A phenylalanine on one of the target's helices sits in the middle of this binding site, with other hydrophobic residues around it and a glycine-rich loop off to one side. The target is a DUF4872 domain-containing protein from Bacillales, possibly a single domain of it, and the binder is a 90-residue minibinder. Nothing here is measured in a lab: all structures and outcomes are computed.

Target sequence: MKKVKTWFERSTNIEADLLLVANLMENRGTGGALFRKMYKSFLKEAQLLIEDDALTQAYHMFKDIVINWENVIELIKKVGLTQSKTFLNEASTILDKLAEQEYEAMNLLLKINMSSIHLKMIRIKIFLNMLRLYYSN

Starting binder: MLNIVDALFRILERIVYEMIKENFGSDGDSDDAKEEAKKILKKRQKNYEEFKKLVEKNEDDEEALEKLVVSAIINNGEWMAEVEKLIFKF

Predicted starting complex, target first:
Amino acid sequence: MKKVKTWFERSTNIEADLLLVANLMENRGTGGALFRKMYKSFLKEAQLLIEDDALTQAYHMFKDIVINWENVIELIKKVGLTQSKTFLNEASTILDKLAEQEYEAMNLLLKINMSSIHLKMIRIKIFLNMLRLYYSN
Amino acid sequence: MLNIVDALFRILERIVYEMIKENFGSDGDSDDAKEEAKKILKKRQKNYEEFKKLVEKNEDDEEALEKLVVSAIINNGEWMAEVEKLIFKF
Repeated sequence: MKKVKTWFERSTNIEADLLLVANLMENRGTGGALFRKMYKSFLKEAQLLIEDDALTQAYHMFKDIVINWENVIELIKKVGLTQSKTFLNEASTILDKLAEQEYEAMNLLLKINMSSIHLKMIRIKIFLNMLRLYYSN
Repeated sequence: MLNIVDALFRILERIVYEMIKENFGSDGDSDDAKEEAKKILKKRQKNYEEFKKLVEKNEDDEEALEKLVVSAIINNGEWMAEVEKLIFKF
């Protein structure tokens, strides 16, 4: 989280904005849209397994995070084609929003409630017992 | 609690495997990527066995088990970041 905040603080300088964008593109494994797409898919299945409002809300936030990352990628392509500071400034603004969204989503994950986990475990246990009886002949 | 932690790691494994297939295909052109994916999955299996031991060690401590479930959810994100690095390496 501090690495992302530090990068966005540097983006208030237009020349630093270009360096930040280039670093993100070169270090795709640390801040790319593909990770967010995979994690969104994981949270989708996890929130079906663990019925918890905070987990479900985090999944919905990651849906929006993926959209915003896709928008940043399109803006960076336009910077490469046009050399426009306008598209670079737009990308920087979305990256600031993304930093806040990802911070909030991770804080939601820390609020996952144990009672919801216990209820899901009870449902799984009942389901497994029903399968056991069914397949015992 | 073990059933939930196991399910979370199985979900991770499926998503990682499908992403490797989508980005490198299932043919021989991606042999290096498949070998690197095997290394990631082997490290994950070691990490899962460590989580399993922690769950068993704390089976009577509901607060500790809850934190282990949350940690498993976050840890799976870190493994997905490793897969992203692999995909863009090739």

That phenylalanine is Phe42, and the binder faces it with helices 1 and 3. Mutations are always in the binder. Each variant is compared with the parent sequence, the best design so far, and replaces it only if it does better.

## Variant 1

Would R10L/E66K bind the target better or worse than the parent sequence?

Prediction: Far better. Arg10 on helix 1 has no steady target contact, whereas Leu10 packs against the target's Met130. On helix 3, Lys66 keeps the packing and backbone hydrogen bond that Glu66 makes with the target's Met114, and adds a hydrogen bond to Asn113. Either mutation could be responsible, and both carry forward into the new parent sequence.

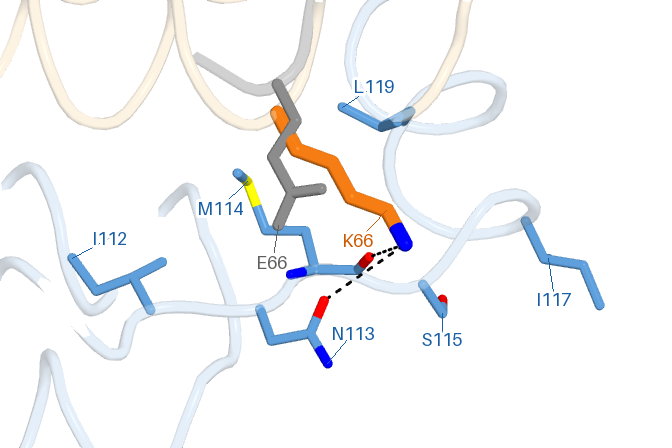
E66K beside target Asn113 and Met114, with the old side chain gray, the new one orange and target residues blue. These views use one predicted model apiece and draw its polar contacts as dashes; the discussion ignores those that don't recur across predictions.

## Variant 2

How does M1F/L2Q change affinity for the target?

Prediction: It probably lowers it sharply, and no reliable binding pose emerges. In the binder's opening loop, Met1 has no steady contact, but Leu2 rests on the target's Ile126 and Met130. Polar glutamine may suit that greasy patch poorly, though the new phenylalanine could also contribute.

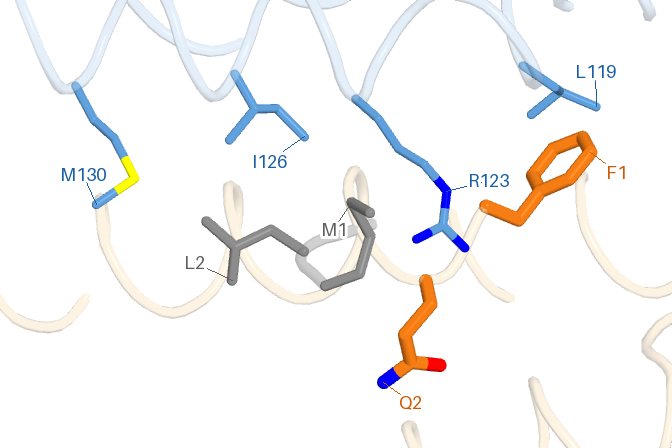
M1F/L2Q overlaid on the parent's pose, near target Ile126 and Met130.

## Variant 3

Would you expect N76D/I87V to loosen the binder's hold?

Prediction: Yes, greatly, and the binder's placement becomes uncertain. On helix 3 of the parent, Asn76 lies against the target's Phe42 and Ile87 against Leu34. Aspartate would bring a negative charge to the aromatic ring, and valine would have less reach. Either might be costly.

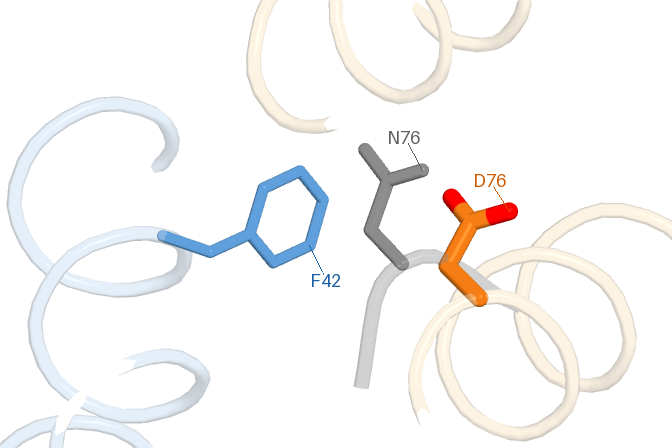
N76D beside target Phe42.

## Variant 4

Does E62S/I87F strengthen the binder's hold on the target?

Prediction: No, binding stays roughly where it was, and the parent is kept. On helix 3, Ser62 loses Glu62's packing and hydrogen bond with the target's Ser116, while Phe87 only grazes Leu34. These outlying contacts may matter little, or new helix 1 contacts with the target's Phe127, Leu128 and Tyr134 may compensate.

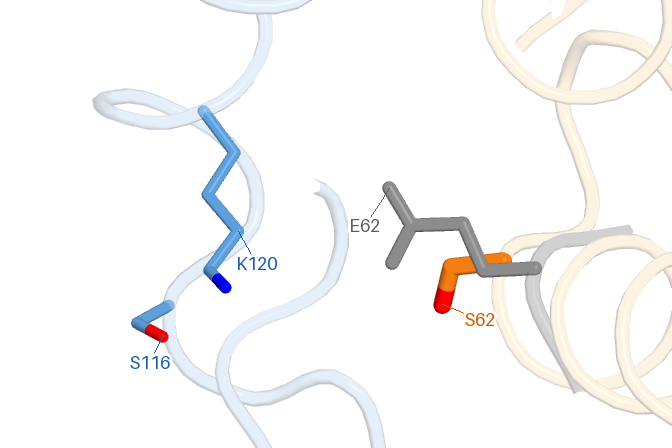
E62S near target Ser116 and Lys120.

## Variant 5

Would M80H/A81S be a gain or a loss for binding?

Prediction: A large loss, with no dependable pose. Met80 on helix 3 nestles among the target's Phe35, Met38, Tyr39 and Phe42, and Ala81 also touches Phe35. Flexible, nonpolar methionine suits such an aromatic pocket. Both replacements are more polar, which plausibly spoils the fit.

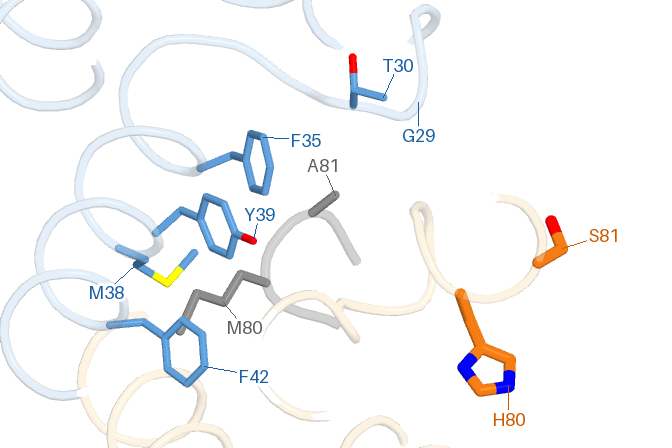
M80H/A81S overlaid on the parent's pose, by target Phe35, Met38, Tyr39 and Phe42.

## Variant 6

Would I4A/N76I bind better or worse than the parent sequence?

Prediction: Far worse, with no convincing placement. Ile4 on helix 1 packs against the target's Ile50, Leu119 and Ile122, a space alanine probably cannot fill. Branched isoleucine may also fit poorly where Asn76 meets the target's Phe42.

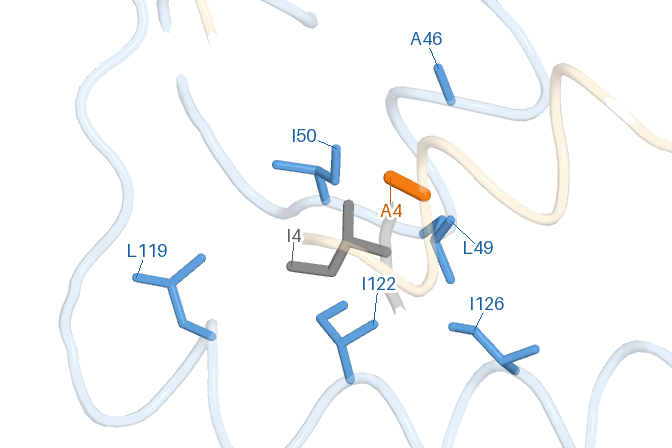
I4A overlaid on the parent's pose, near target Ile50, Leu119 and Ile122.

## Variant 7

How does M19L/E84K change affinity?

Prediction: It probably lowers it a great deal. Leu19 on helix 1 keeps methionine's contacts with the target's Leu34 and Met38. Glu84 on helix 3 hydrogen-bonds to the target backbone at Gly32, Leu34 and Phe35, whereas Lys84 bonds to the backbone of Arg28 and Gly29, and the pose shifts. The charge reversal is the likelier cause, since lysine cannot accept hydrogen bonds from backbone NH groups as glutamate can.

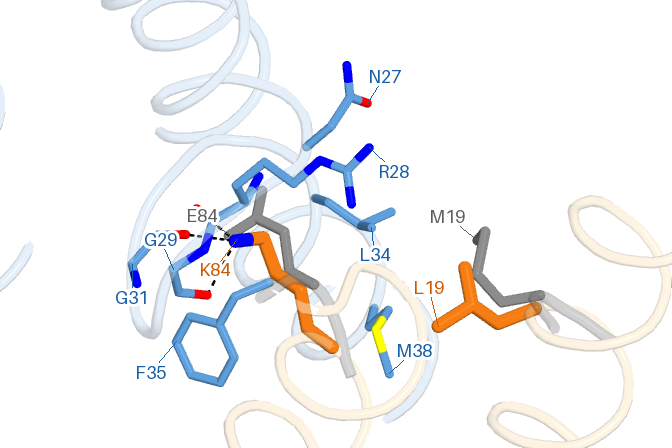
M19L/E84K near target Arg28, Gly29, Leu34, Phe35 and Met38.

## Variant 8

Would you expect R14F/I73V to loosen the hold?

Prediction: Yes, severely, leaving no trustworthy pose. Arg14 on helix 1 forms a salt bridge with the target's Glu45, which phenylalanine cannot do. Ile73 on helix 3 packs against the target's Phe42 and hydrogen-bonds through its backbone to Tyr39. Valine could keep that bond but offers less packing surface, so both mutations are suspects.

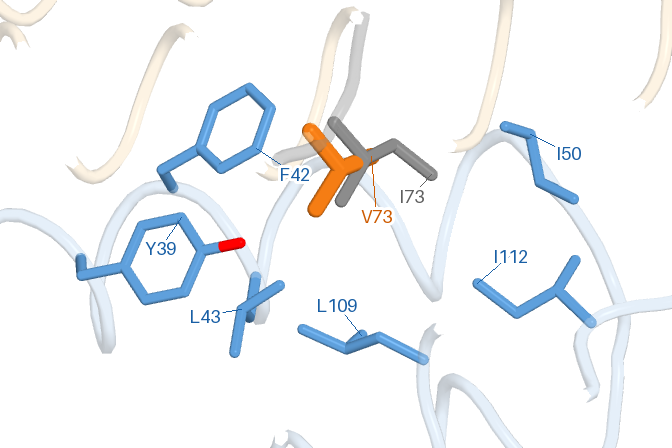
I73V overlaid on the parent's pose, beside target Tyr39 and Phe42.

## Variant 9

Does L2M/E84R strengthen the hold?

Prediction: No, binding gets weaker. Met2 keeps leucine's contacts with the target's Ile126 and Met130. Arg84, however, finds no steady partner, so Glu84's hydrogen bonds disappear, and the pose shifts. As with lysine, a positive side chain seems a poor match for this stretch of target backbone.

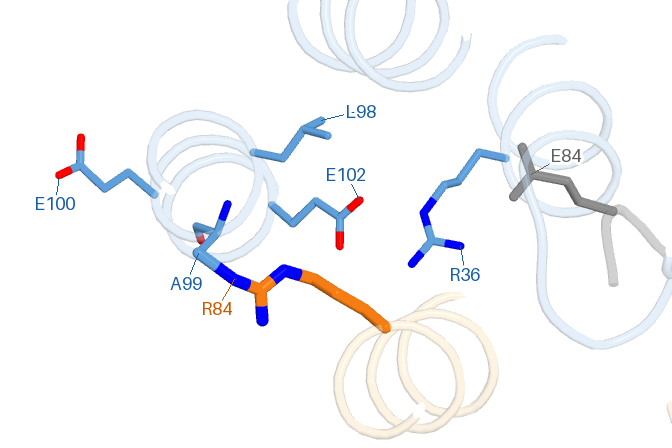
E84R with the parent binder overlaid on the new pose, shown with target Arg36, Glu100 and Glu102.

## Variant 10

Would I4L/L8K be a gain or a loss?

Prediction: A heavy loss, and the pose is left unresolved. Leu8 on helix 1 sits against the target's Phe42 and Ile50, where burying a charged lysine would probably be expensive. I4L is chemically milder, but its change of shape beside the target's Ile50 may also count.

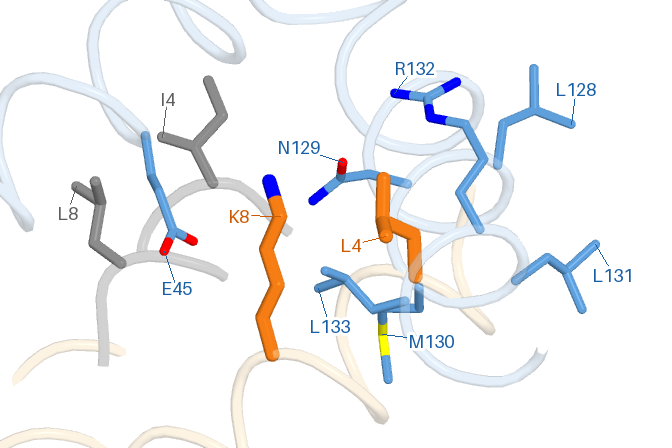
I4L/L8K overlaid on the parent's pose, shown with target Glu45 and Leu128 through Leu133.

## Variant 11

Would A7L/M80S bind better or worse than the parent sequence?

Prediction: Far worse, without a credible pose. Ala7 on helix 1 touches the target's Ile126, and leucine needs more room. Small, polar serine would leave Met80's aromatic pocket largely empty. That echoes the histidine variant, though neither tests position 80 alone.

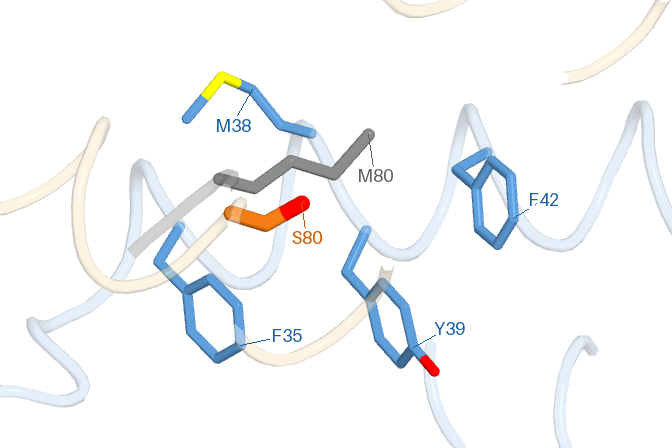
M80S overlaid on the parent's pose, among target Phe35, Met38, Tyr39 and Phe42.

## Variant 12

How does A7E/N76Y change affinity?

Prediction: It probably lowers it. Glu7 keeps alanine's contact with the target's Ile126 and adds Leu49, while Tyr76 still packs against Phe42, so both larger side chains find room. The cost may come from placing a charge among hydrophobic residues, or from the binder's Glu84 losing its hydrogen bond to the target's Gly32.

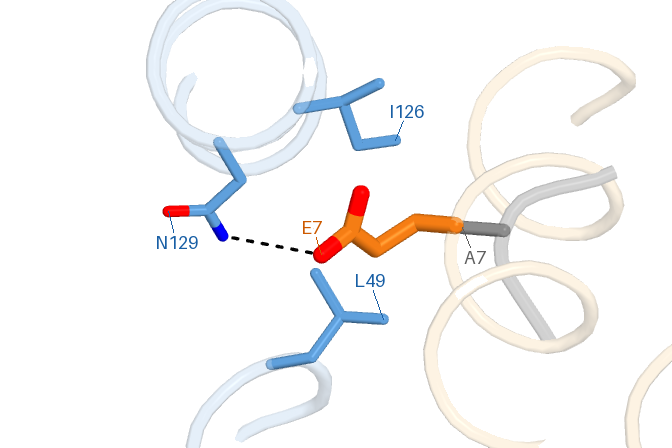
A7E near target Leu49 and Ile126.

## Variant 13

Would you expect I4E/L10A to loosen the hold?

Prediction: Yes, by a lot, and no clear pose remains. Glutamate would bring a charge into the hydrophobic cluster around Ile4, while alanine would trim the side chain that reaches the target's Met130. Both mutations remove nonpolar surface from helix 1, a likely reason for the drop.

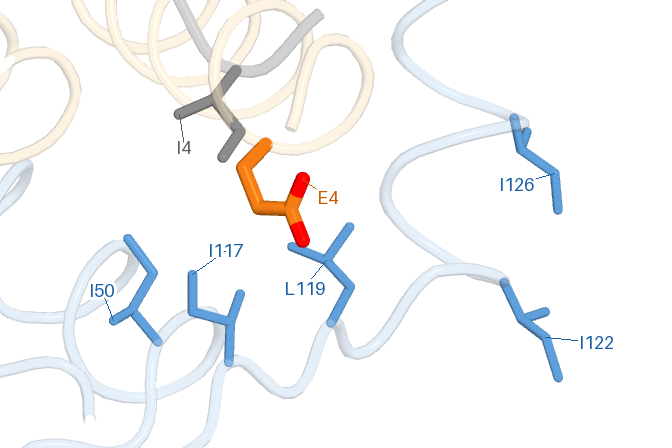
I4E near target Ile50, Leu119 and Ile122.

## Variant 14

Does M1Y/A7V strengthen the hold?

Prediction: No, binding gets much weaker, with no settled pose. Met1 has no steady contact to lose, and Ala7 touches only the target's Ile126. Valine is less favorable in a helix than alanine, but the contacts do not explain so large an effect.

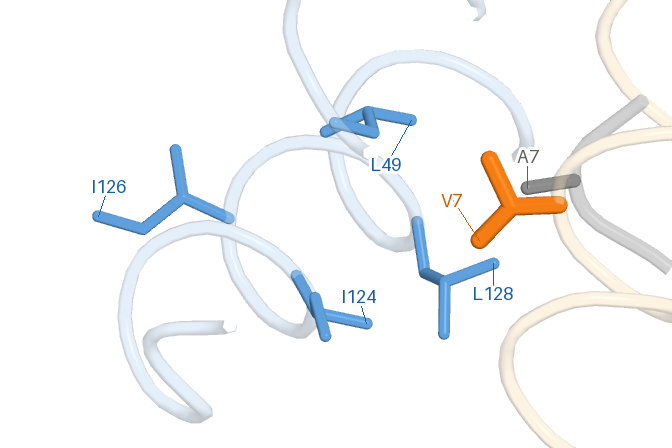
A7V near target Leu49 and Ile126.

## Variant 15

Would L8F/I73T be a gain or a loss?

Prediction: A major loss, and the binder cannot be placed reliably. Leu8 and Ile73 pack against the target's Phe42 from different helices. Phenylalanine may be too bulky for the first position, and threonine too small and polar for the second.

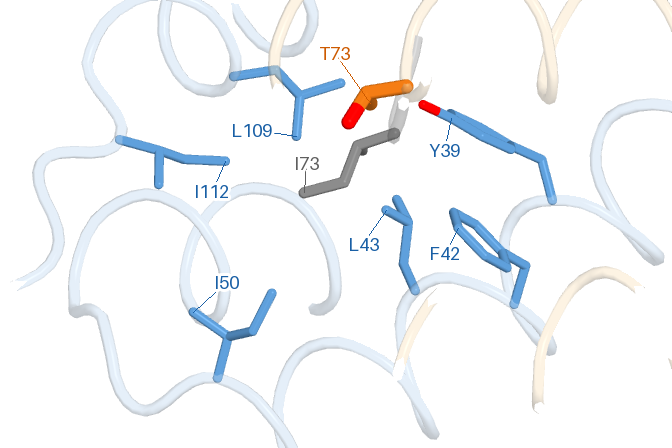
I73T overlaid on the parent's pose, beside target Tyr39 and Phe42.

## Variant 16

Would L12A/F88S bind better or worse than the parent sequence?

Prediction: Better. Leu12 on helix 1 only brushes the target's Phe42, whereas the smaller Ala12 packs against it. At the end of helix 3, Phe88 has no steady contact in the parent, but Ser88 forms a backbone-to-backbone hydrogen bond with the target's Arg28. The binder's Ile73 also reaches the target's Leu55, and Glu84 gains a hydrogen bond to the backbone of Ala33. Shedding bulk may let the binder settle closer, though neither mutation is tested alone. Both are kept.

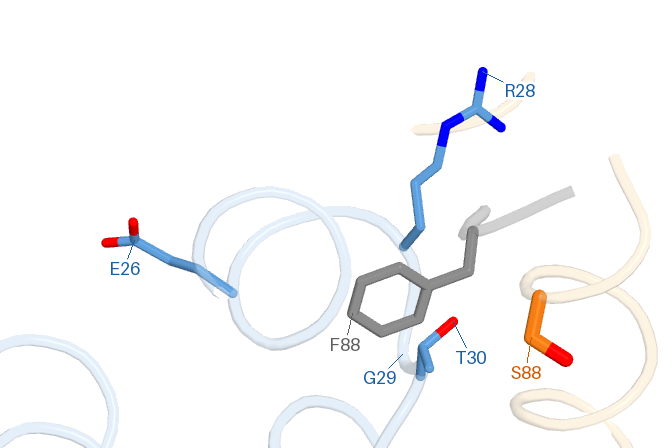
F88S near target Arg28 and Gly29.

## What this target wants

The best design overall is variant 16, which carries R10L/L12A/E66K/F88S and is predicted to bind far better than the starting binder.

Final sequence: MLNIVDALFLIAERIVYEMIKENFGSDGDSDDAKEEAKKILKKRQKNYEEFKKLVEKNEDDEEALKKLVVSAIINNGEWMAEVEKLISKF

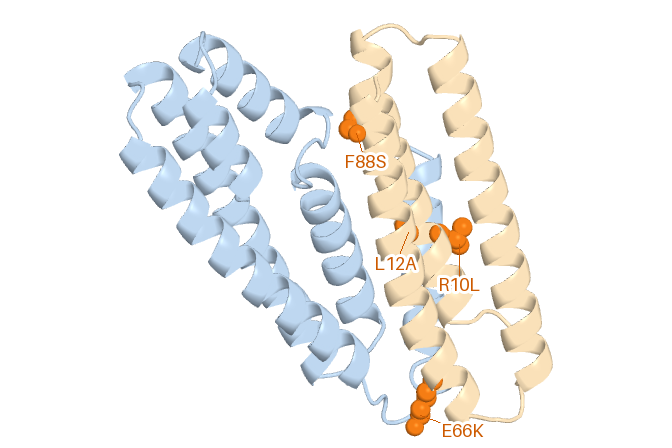
The final complex, with the target pale blue, the binder pale orange and side chains that differ from the start as orange spheres.

Because the mutations come in pairs, the lessons for single positions are inferences. The predictions favor a closely fitted, uncharged surface around the target's Phe42, formed by the binder's Leu8, Ile11, Ala12, Ile15, Ile73, Asn76 and Met80. They favor methionine at 80 for the aromatic pocket, isoleucine at 4 against the target's Ile50, and alanine at 7.

Around that core, they favor Glu84 for the target backbone from Gly32 to Phe35, Arg14 opposite the target's Glu45, and Lys66 beside the target's Met114. Leu10 and Ser88 each belong to a favorable pair, although Leu10's contact with the target's Met130 is absent from the final model. Positions 62 and 87 appear to tolerate some change.

The predictions argue against a positive charge at 84, new charged or polar side chains in the hydrophobic core, and shortening Ile4, Ile73 or Met80. They also caution against adding bulk just to make more contact, since the closer fit at Phe42 comes with a smaller side chain at position 12.